Nanobody designs against a RelE/StbE family toxin

The surface covered by the nanobody is a largely helical face of a type II toxin-antitoxin mRNA interferase toxin (RelE/StbE family) from Nitrososphaerota. It combines aliphatic and aromatic side chains, some from an adjoining strand, with many charged ones.

Target sequence: MEKYRIQVARRFEKDFRTLDWEMKRRADSIIRRLEAEPFIGKPLRGELKGKRSLRIGNYRIIYVIDEKNRIITLLTIRPRRTAYR

Starting nanobody (VHH): QVQLQESGGGLVQAGGSLRLSCAASGNNFANAPMGWYRQAPGKEREFVAGIFYTITFYADSVKGRFTISRDNAKNTVYLQMNSLKPEDTAVYYCAAYDSSTELDYWGQGTQVTVSS

Predicted starting complex, target first:
Amino acid sequence: MEKYRIQVARRFEKDFRTLDWEMKRRADSIIRRLEAEPFIGKPLRGELKGKRSLRIGNYRIIYVIDEKNRIITLLTIRPRRTAYR
Amino acid sequence: QVQLQESGGGLVQAGGSLRLSCAASGNNFANAPMGWYRQAPGKEREFVAGIFYTITFYADSVKGRFTISRDNAKNTVYLQMNSLKPEDTAVYYCAAYDSSTELDYWGQGTQVTVSS
Repeated sequence: MEKYRIQVARRFEKDFRTLDWEMKRRADSIIRRLEAEPFIGKPLRGELKGKRSLRIGNYRIIYVIDEKNRIITLLTIRPRRTAYR
Repeated sequence: QVQLQESGGGLVQAGGSLRLSCAASGNNFANAPMGWYRQAPGKEREFVAGIFYTITFYADSVKGRFTISRDNAKNTVYLQMNSLKPEDTAVYYCAAYDSSTELDYWGQGTQVTVSS
């Protein structure tokens, strides 16, 4: 089965540039895994319905899958938020 | 078995341009993190420019003057250096990260000398 192609949104580019080198390396490893296993991220609900989240340390990647064209679009990478009680 | 080979260095007058190439072999580095570092005599190696998928990023000292690009089919990354200054004089190293081995790979370096 062919790997999915990765597209990168402008917001993700800006977020990625702010990461330190270690986090950039970890992001690369996870993104390569997504190419082969696009559905490993947690499906999101509510306002983010249709998107998926994948954890990387204290950050998460938000992405969306186009199964028809076999494309993954990386939308943002941002810090995990503190949970409310 | 992974090898990175830089080329395109040389002597150039201030204000001039050079284009560096880094050809990778021994593994496929398509879309992988690749970049350029430099080391001037008596100084520590410093980051110059990097590319990851379509994302480019630069040290502040070279923004607007240097452009990194890549040809995935040729397994090659380029550094276009414009408006060169004497402080750009250094040995330029190509680097690539291979997530499958979790190792950084480095080339042997190419000398860039900018005369005033």

Numbering runs sequentially along each chain and follows no antibody scheme. All structures and outcomes come from comparing computer predictions of the complex, and none is measured. Every change is made on the nanobody's best design so far, called the template, and judged against it.

Ser99→Lys, in CDR3, ranks lower than the starting design. The serine rests against target Ser29, whereas with lysine the complex cannot be modelled reliably. A long, positive side chain may fit poorly near the target's Arg32 and Arg33.

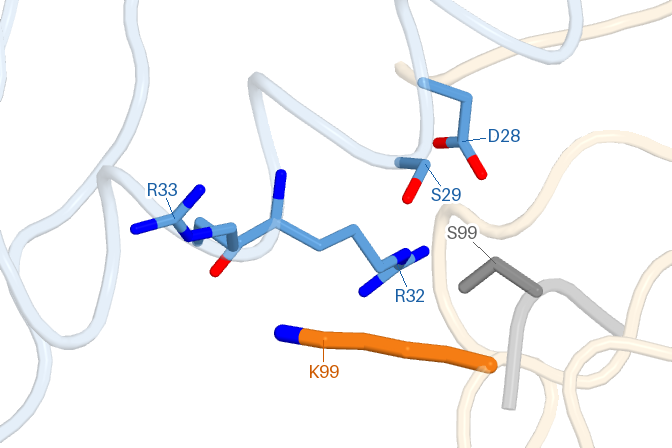
Ser99→Lys near target Asp28, Ser29, Arg32 and Arg33, with the old side chain gray, the new one orange and target residues blue. Each close-up shows one of several predicted models, with close polar atoms joined by dashes; only those that persist from model to model count as bonds in the text.

Ile55→Asn, in CDR2, is predicted to impair binding. The isoleucine lies against target Val8, Phe12, Glu13, Phe16 and Arg17, and the variant has no dependable docked position. A polar amide is probably a poor substitute on so hydrophobic a patch.

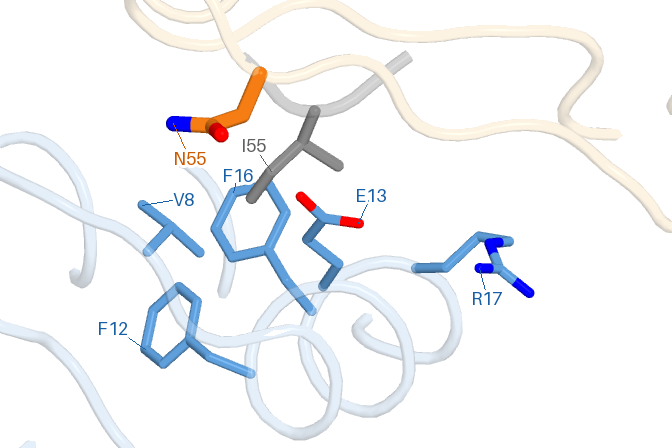
Ile55→Asn with target Val8, Phe12, Glu13, Phe16 and Arg17.

Ser99→Leu underperforms in silico, and its placement on the target is uncertain. Since leucine is neutral, charge cannot account for both results at this position. Limited room beside target Ser29, or a need for the serine hydroxyl, would fit both.

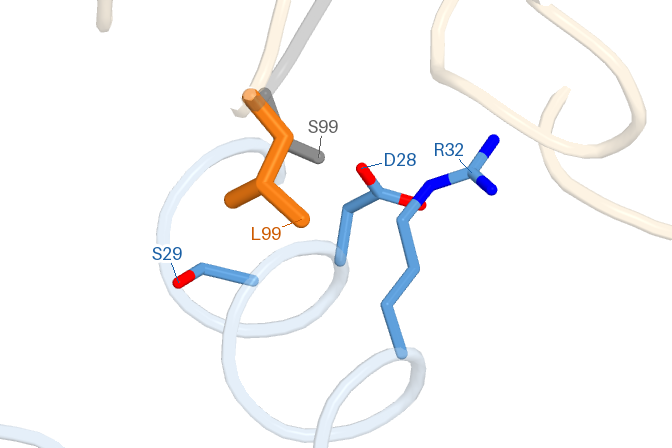
Ser99→Leu with target Asp28, Ser29 and Arg32.

With Tyr53→Asn, in CDR2, the modelled interaction gets weaker. The tyrosine touches target Ile6 and Ile31 and hydrogen-bonds to Glu35. The variant yields no trustworthy arrangement to inspect, but asparagine may be too short to span these partners.

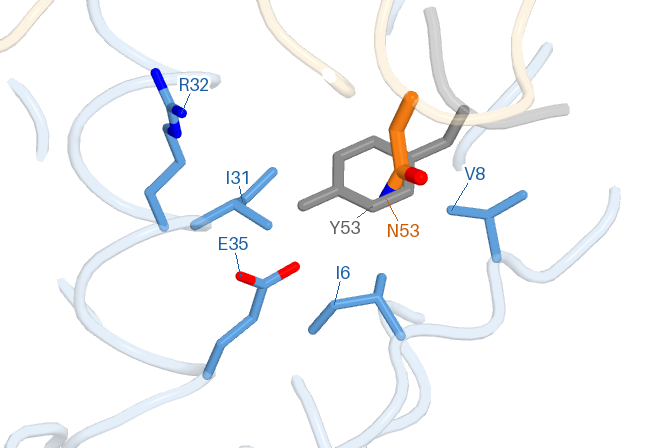
Tyr53→Asn with target Ile6, Val8, Ile31, Arg32 and Glu35.

Ala30→Tyr, in CDR1, ranks higher and becomes the template. Both residues make the same backbone hydrogen bond to target Arg32, and the ring adds no contact, so the contacts leave the gain unexplained.

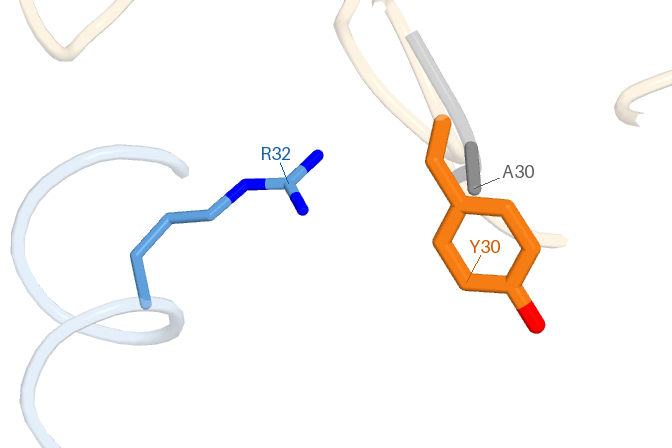
Ala30→Tyr with target Arg32.

Tyr53→Arg is computed to be favorable and is carried forward. Arginine keeps the contact with target Ile6, gives up Ile31, and turns the hydrogen bond to Glu35 into a salt bridge. The nanobody's Phe52 also picks up target Ala27. A long side chain ending in a charge plausibly suits this mixed site, even though it brings a positive group close to target Arg32.

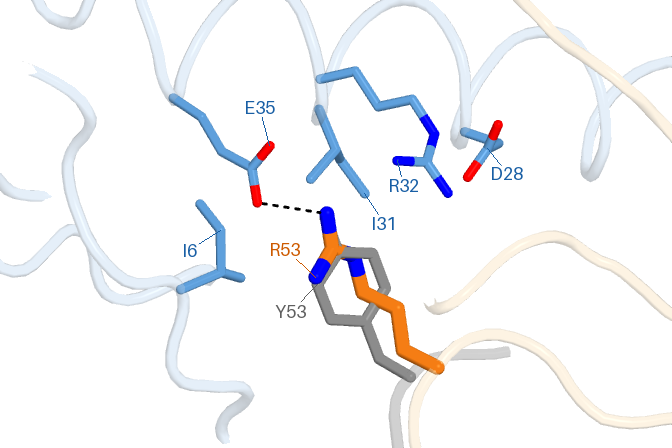
Tyr53→Arg with target Ile6, Asp28, Ile31, Arg32 and Glu35.

Ile55→Gln ranks far lower, and the model cannot settle on how the two proteins meet. Glutamine is longer than asparagine, yet neither replaces isoleucine. This suggests that the patch around target Val8, Phe12 and Phe16 needs a nonpolar partner.

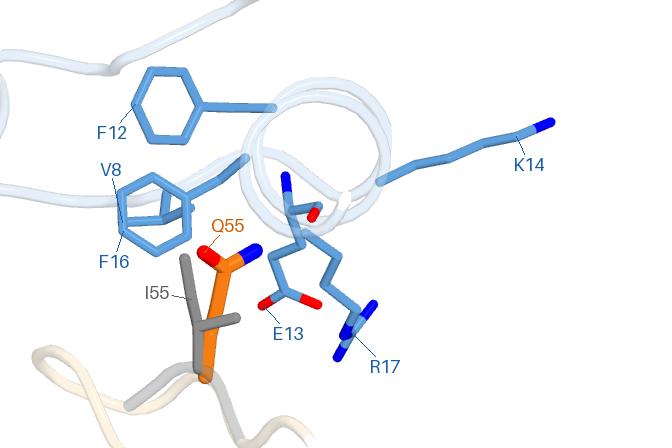
Ile55→Gln, laid onto the earlier design's pose, with target Val8, Phe12, Glu13, Lys14, Phe16 and Arg17.

Pro33→Leu, in CDR1, makes the modelled interaction much stronger and joins the template. Proline touches target Trp21 and Asp28. Leucine lies against Trp21, Lys24 and Arg25, and its backbone hydrogen-bonds to Asp28. Elsewhere, the nanobody's Tyr97 gains contact with Asp28, while its Phe52 loses Ala27. Two effects probably combine: leucine covers the tryptophan and the hydrocarbon stems of the basic residues, and it has a backbone NH that proline lacks.

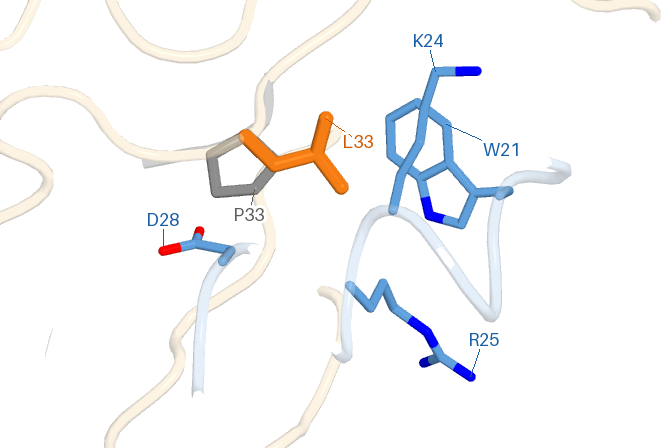
Pro33→Leu with target Trp21, Lys24, Arg25 and Asp28.

Phe52→Trp, in CDR2, ranks about level, so the template stays. The larger ring keeps target Phe16, Asp28 and Ile31, reaches Phe12 and hydrogen-bonds to Asp28, while the nanobody's framework Tyr37 meets Trp21. However, Leu33 loses its backbone bond to target Asp28, and Ile55 loses target Val8 and Phe12. The tryptophan appears to take over its neighbours' contacts, with no net benefit.

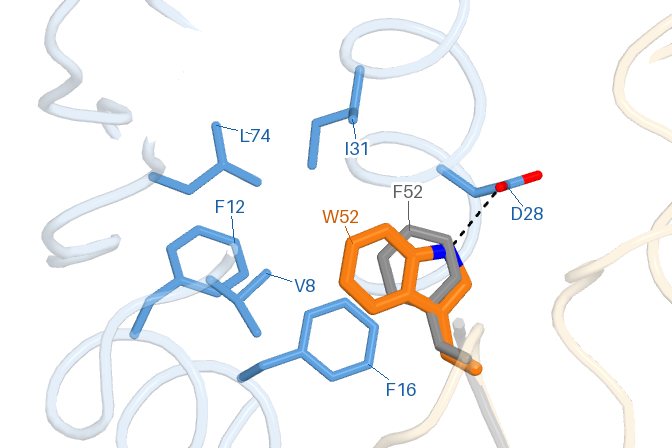
Phe52→Trp with target Val8, Phe12, Phe16, Asp28, Ile31 and Leu74.

Tyr30→Phe is essentially neutral in silico and is not kept. The backbone bond to target Arg32 persists, and the nanobody's Tyr37 comes against target Trp21. The tyrosine hydroxyl seems dispensable.

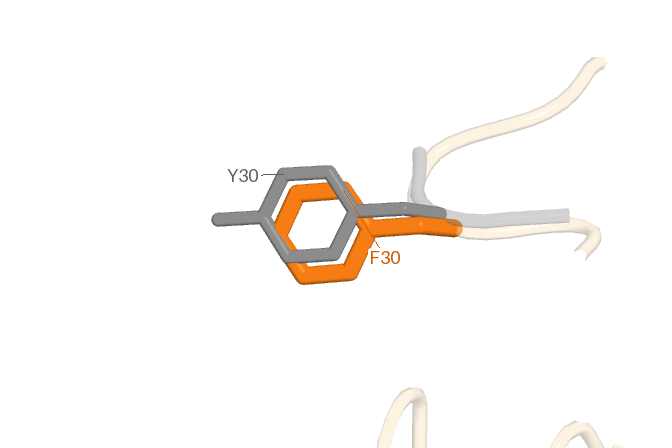
Tyr30→Phe, with no target residue close enough to be drawn.

Asn31→Asp, in CDR1, leaves predicted binding much the same, and asparagine stays. Although Asn31 hydrogen-bonds through its backbone to target Arg32 in the starting design, it only grazes that residue in the template. Aspartate does likewise, forming no salt bridge despite its opposite charge. The template's hydrogen bond from Ser99 to target Arg32 disappears without evident cost.

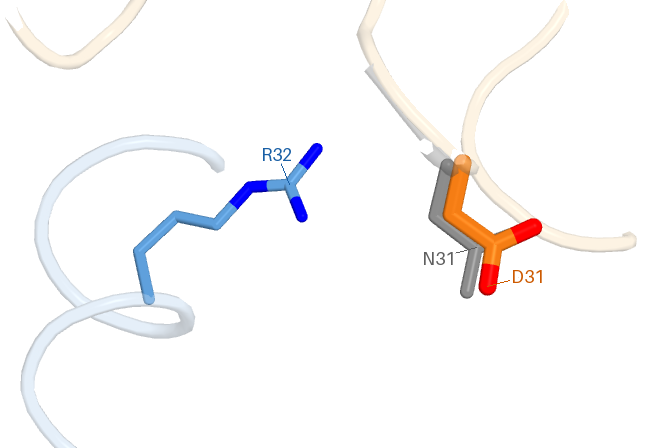
Asn31→Asp with target Arg32.

Phe57→Ser, in CDR2, is computed to be unfavorable. The phenylalanine spreads across target Phe16, Arg17, Trp21 and Lys24, whereas serine merely brushes Arg17 and Lys24. The nanobody's Asp104 gains packing against Trp21, but this apparently cannot make up for the surface that the ring covers.

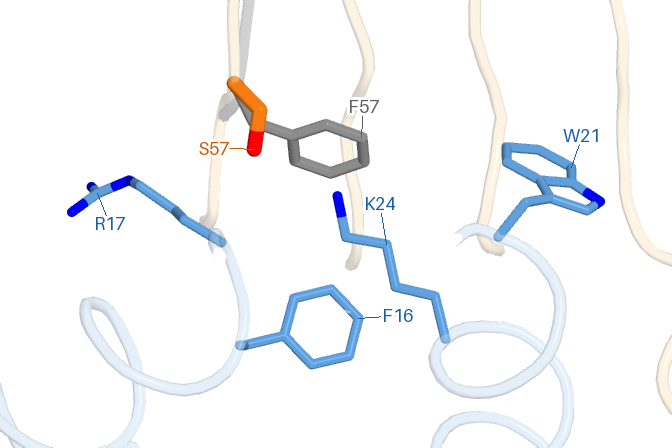
Phe57→Ser with target Phe16, Arg17, Trp21 and Lys24.

Tyr30→His performs on a par with the template in silico and is not adopted. The backbone bond to target Arg32 again survives, so a smaller, more polar ring seems to serve equally well.

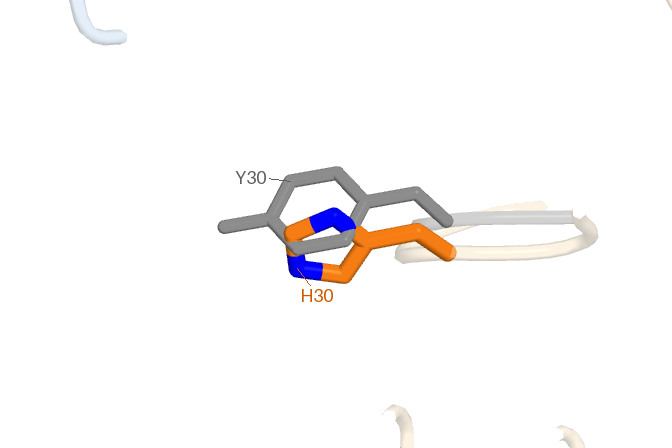
Tyr30→His, with no target residue near enough to be shown.

Arg53→Glu makes little difference to the ranking, and arginine is retained. Glutamate still touches target Ile6, but it forms a salt bridge with Arg32 and sits near the like-charged Glu35, mirroring the arginine. Hydrogen bonds from the nanobody's Ser99 to target Arg32 and from its Asp104 to target Trp21 are lost. Either charge finds one partner and one repelling neighbour here, which may explain the tie. Together with the asparagine result, this suggests that reach matters more than the sign of the charge.

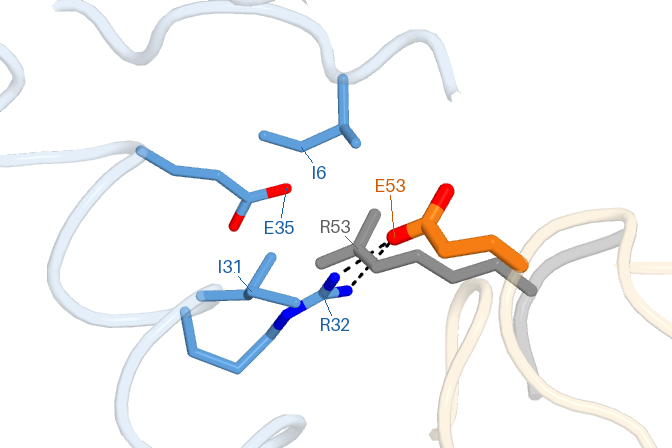
Arg53→Glu with target Ile6, Ile31, Arg32 and Glu35.

With Tyr30→Thr the modelled interaction is roughly unchanged, and the template keeps tyrosine. Threonine preserves the backbone bond to target Arg32, so a ring does not appear necessary. Every larger residue tried here does about equally well, perhaps through an effect on loop shape, but the contacts do not show why alanine lags.

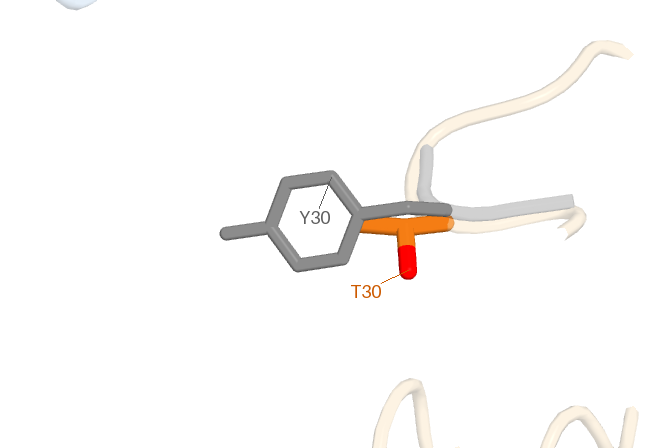
Tyr30→Thr, with no target residue within drawing range.

Leu33→Lys is predicted to impair binding severely. Leucine's contacts with target Trp21, Lys24, Arg25 and Asp28 give way to a complex that cannot be placed with any certainty. Lysine also has a backbone NH, so that feature alone seems insufficient. Its positive charge probably conflicts with Lys24 and Arg25, despite the nearby Asp28.

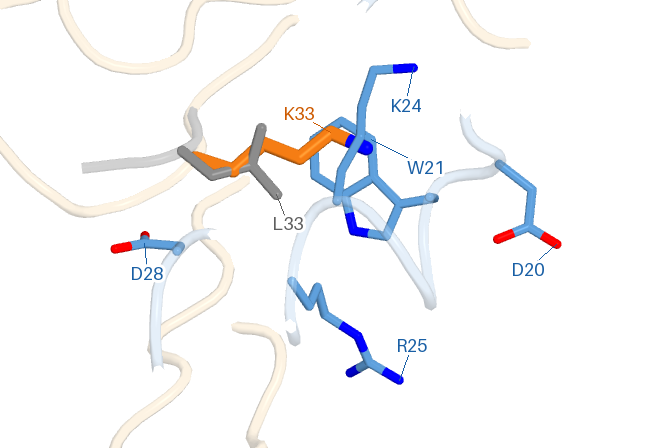
Leu33→Lys, laid onto the earlier design's pose, with target Asp20, Trp21, Lys24, Arg25 and Asp28.

The best design overall carries Ala30→Tyr/Pro33→Leu/Tyr53→Arg. It ranks far higher than the starting nanobody, and its interface is predicted with confidence.

Final sequence: QVQLQESGGGLVQAGGSLRLSCAASGNNFYNALMGWYRQAPGKEREFVAGIFRTITFYADSVKGRFTISRDNAKNTVYLQMNSLKPEDTAVYYCAAYDSSTELDYWGQGTQVTVSS

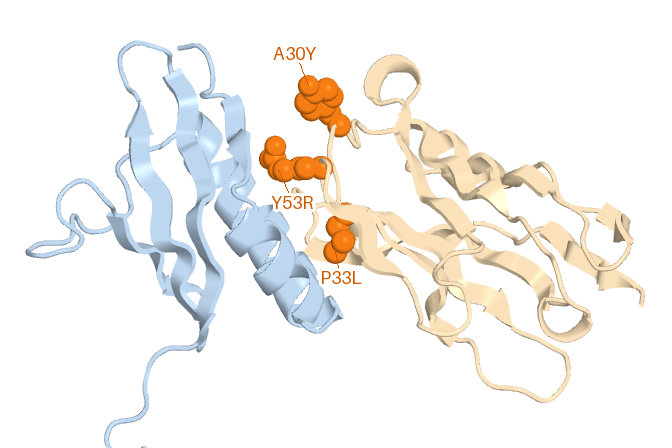
The final complex, with the target pale blue, the nanobody pale orange and the side chains that differ from the start as orange spheres.

The predictions favor a hydrophobic centre with polar contacts around it. Nanobody Ile55 covers the target's Val8, Phe12 and Phe16, flanked by Phe52 on Phe16 and Ile31, and by Phe57 on Phe16 and Trp21. Position 33 does best with leucine, which offers a nonpolar side chain to target Trp21, Lys24 and Arg25 and a backbone bond to Asp28. Position 53 suits a side chain long enough to touch target Ile6 and pair with either Glu35 or Arg32.

At the edges, nanobody positions 30 and 56 bond through their backbones to target Arg32 and Arg17, respectively. Position 30 accepts tyrosine, phenylalanine, histidine or threonine. In CDR3, the small Ser99 sits by target Ser29 and Arg32, while Tyr97 contacts Arg25, Asp28 and Ser29, and Asp104 engages Trp21 and forms a salt bridge with Arg25. Positions 56, 97 and 104 are never varied, so their preferences remain open.

The predictions argue against polar amides at nanobody position 55, lysine at 33, a short asparagine at 53, shrinking the ring at 57 to serine, and bulky residues at 99. Tryptophan at 52 and aspartate at 31 are tolerated but bring no computed gain.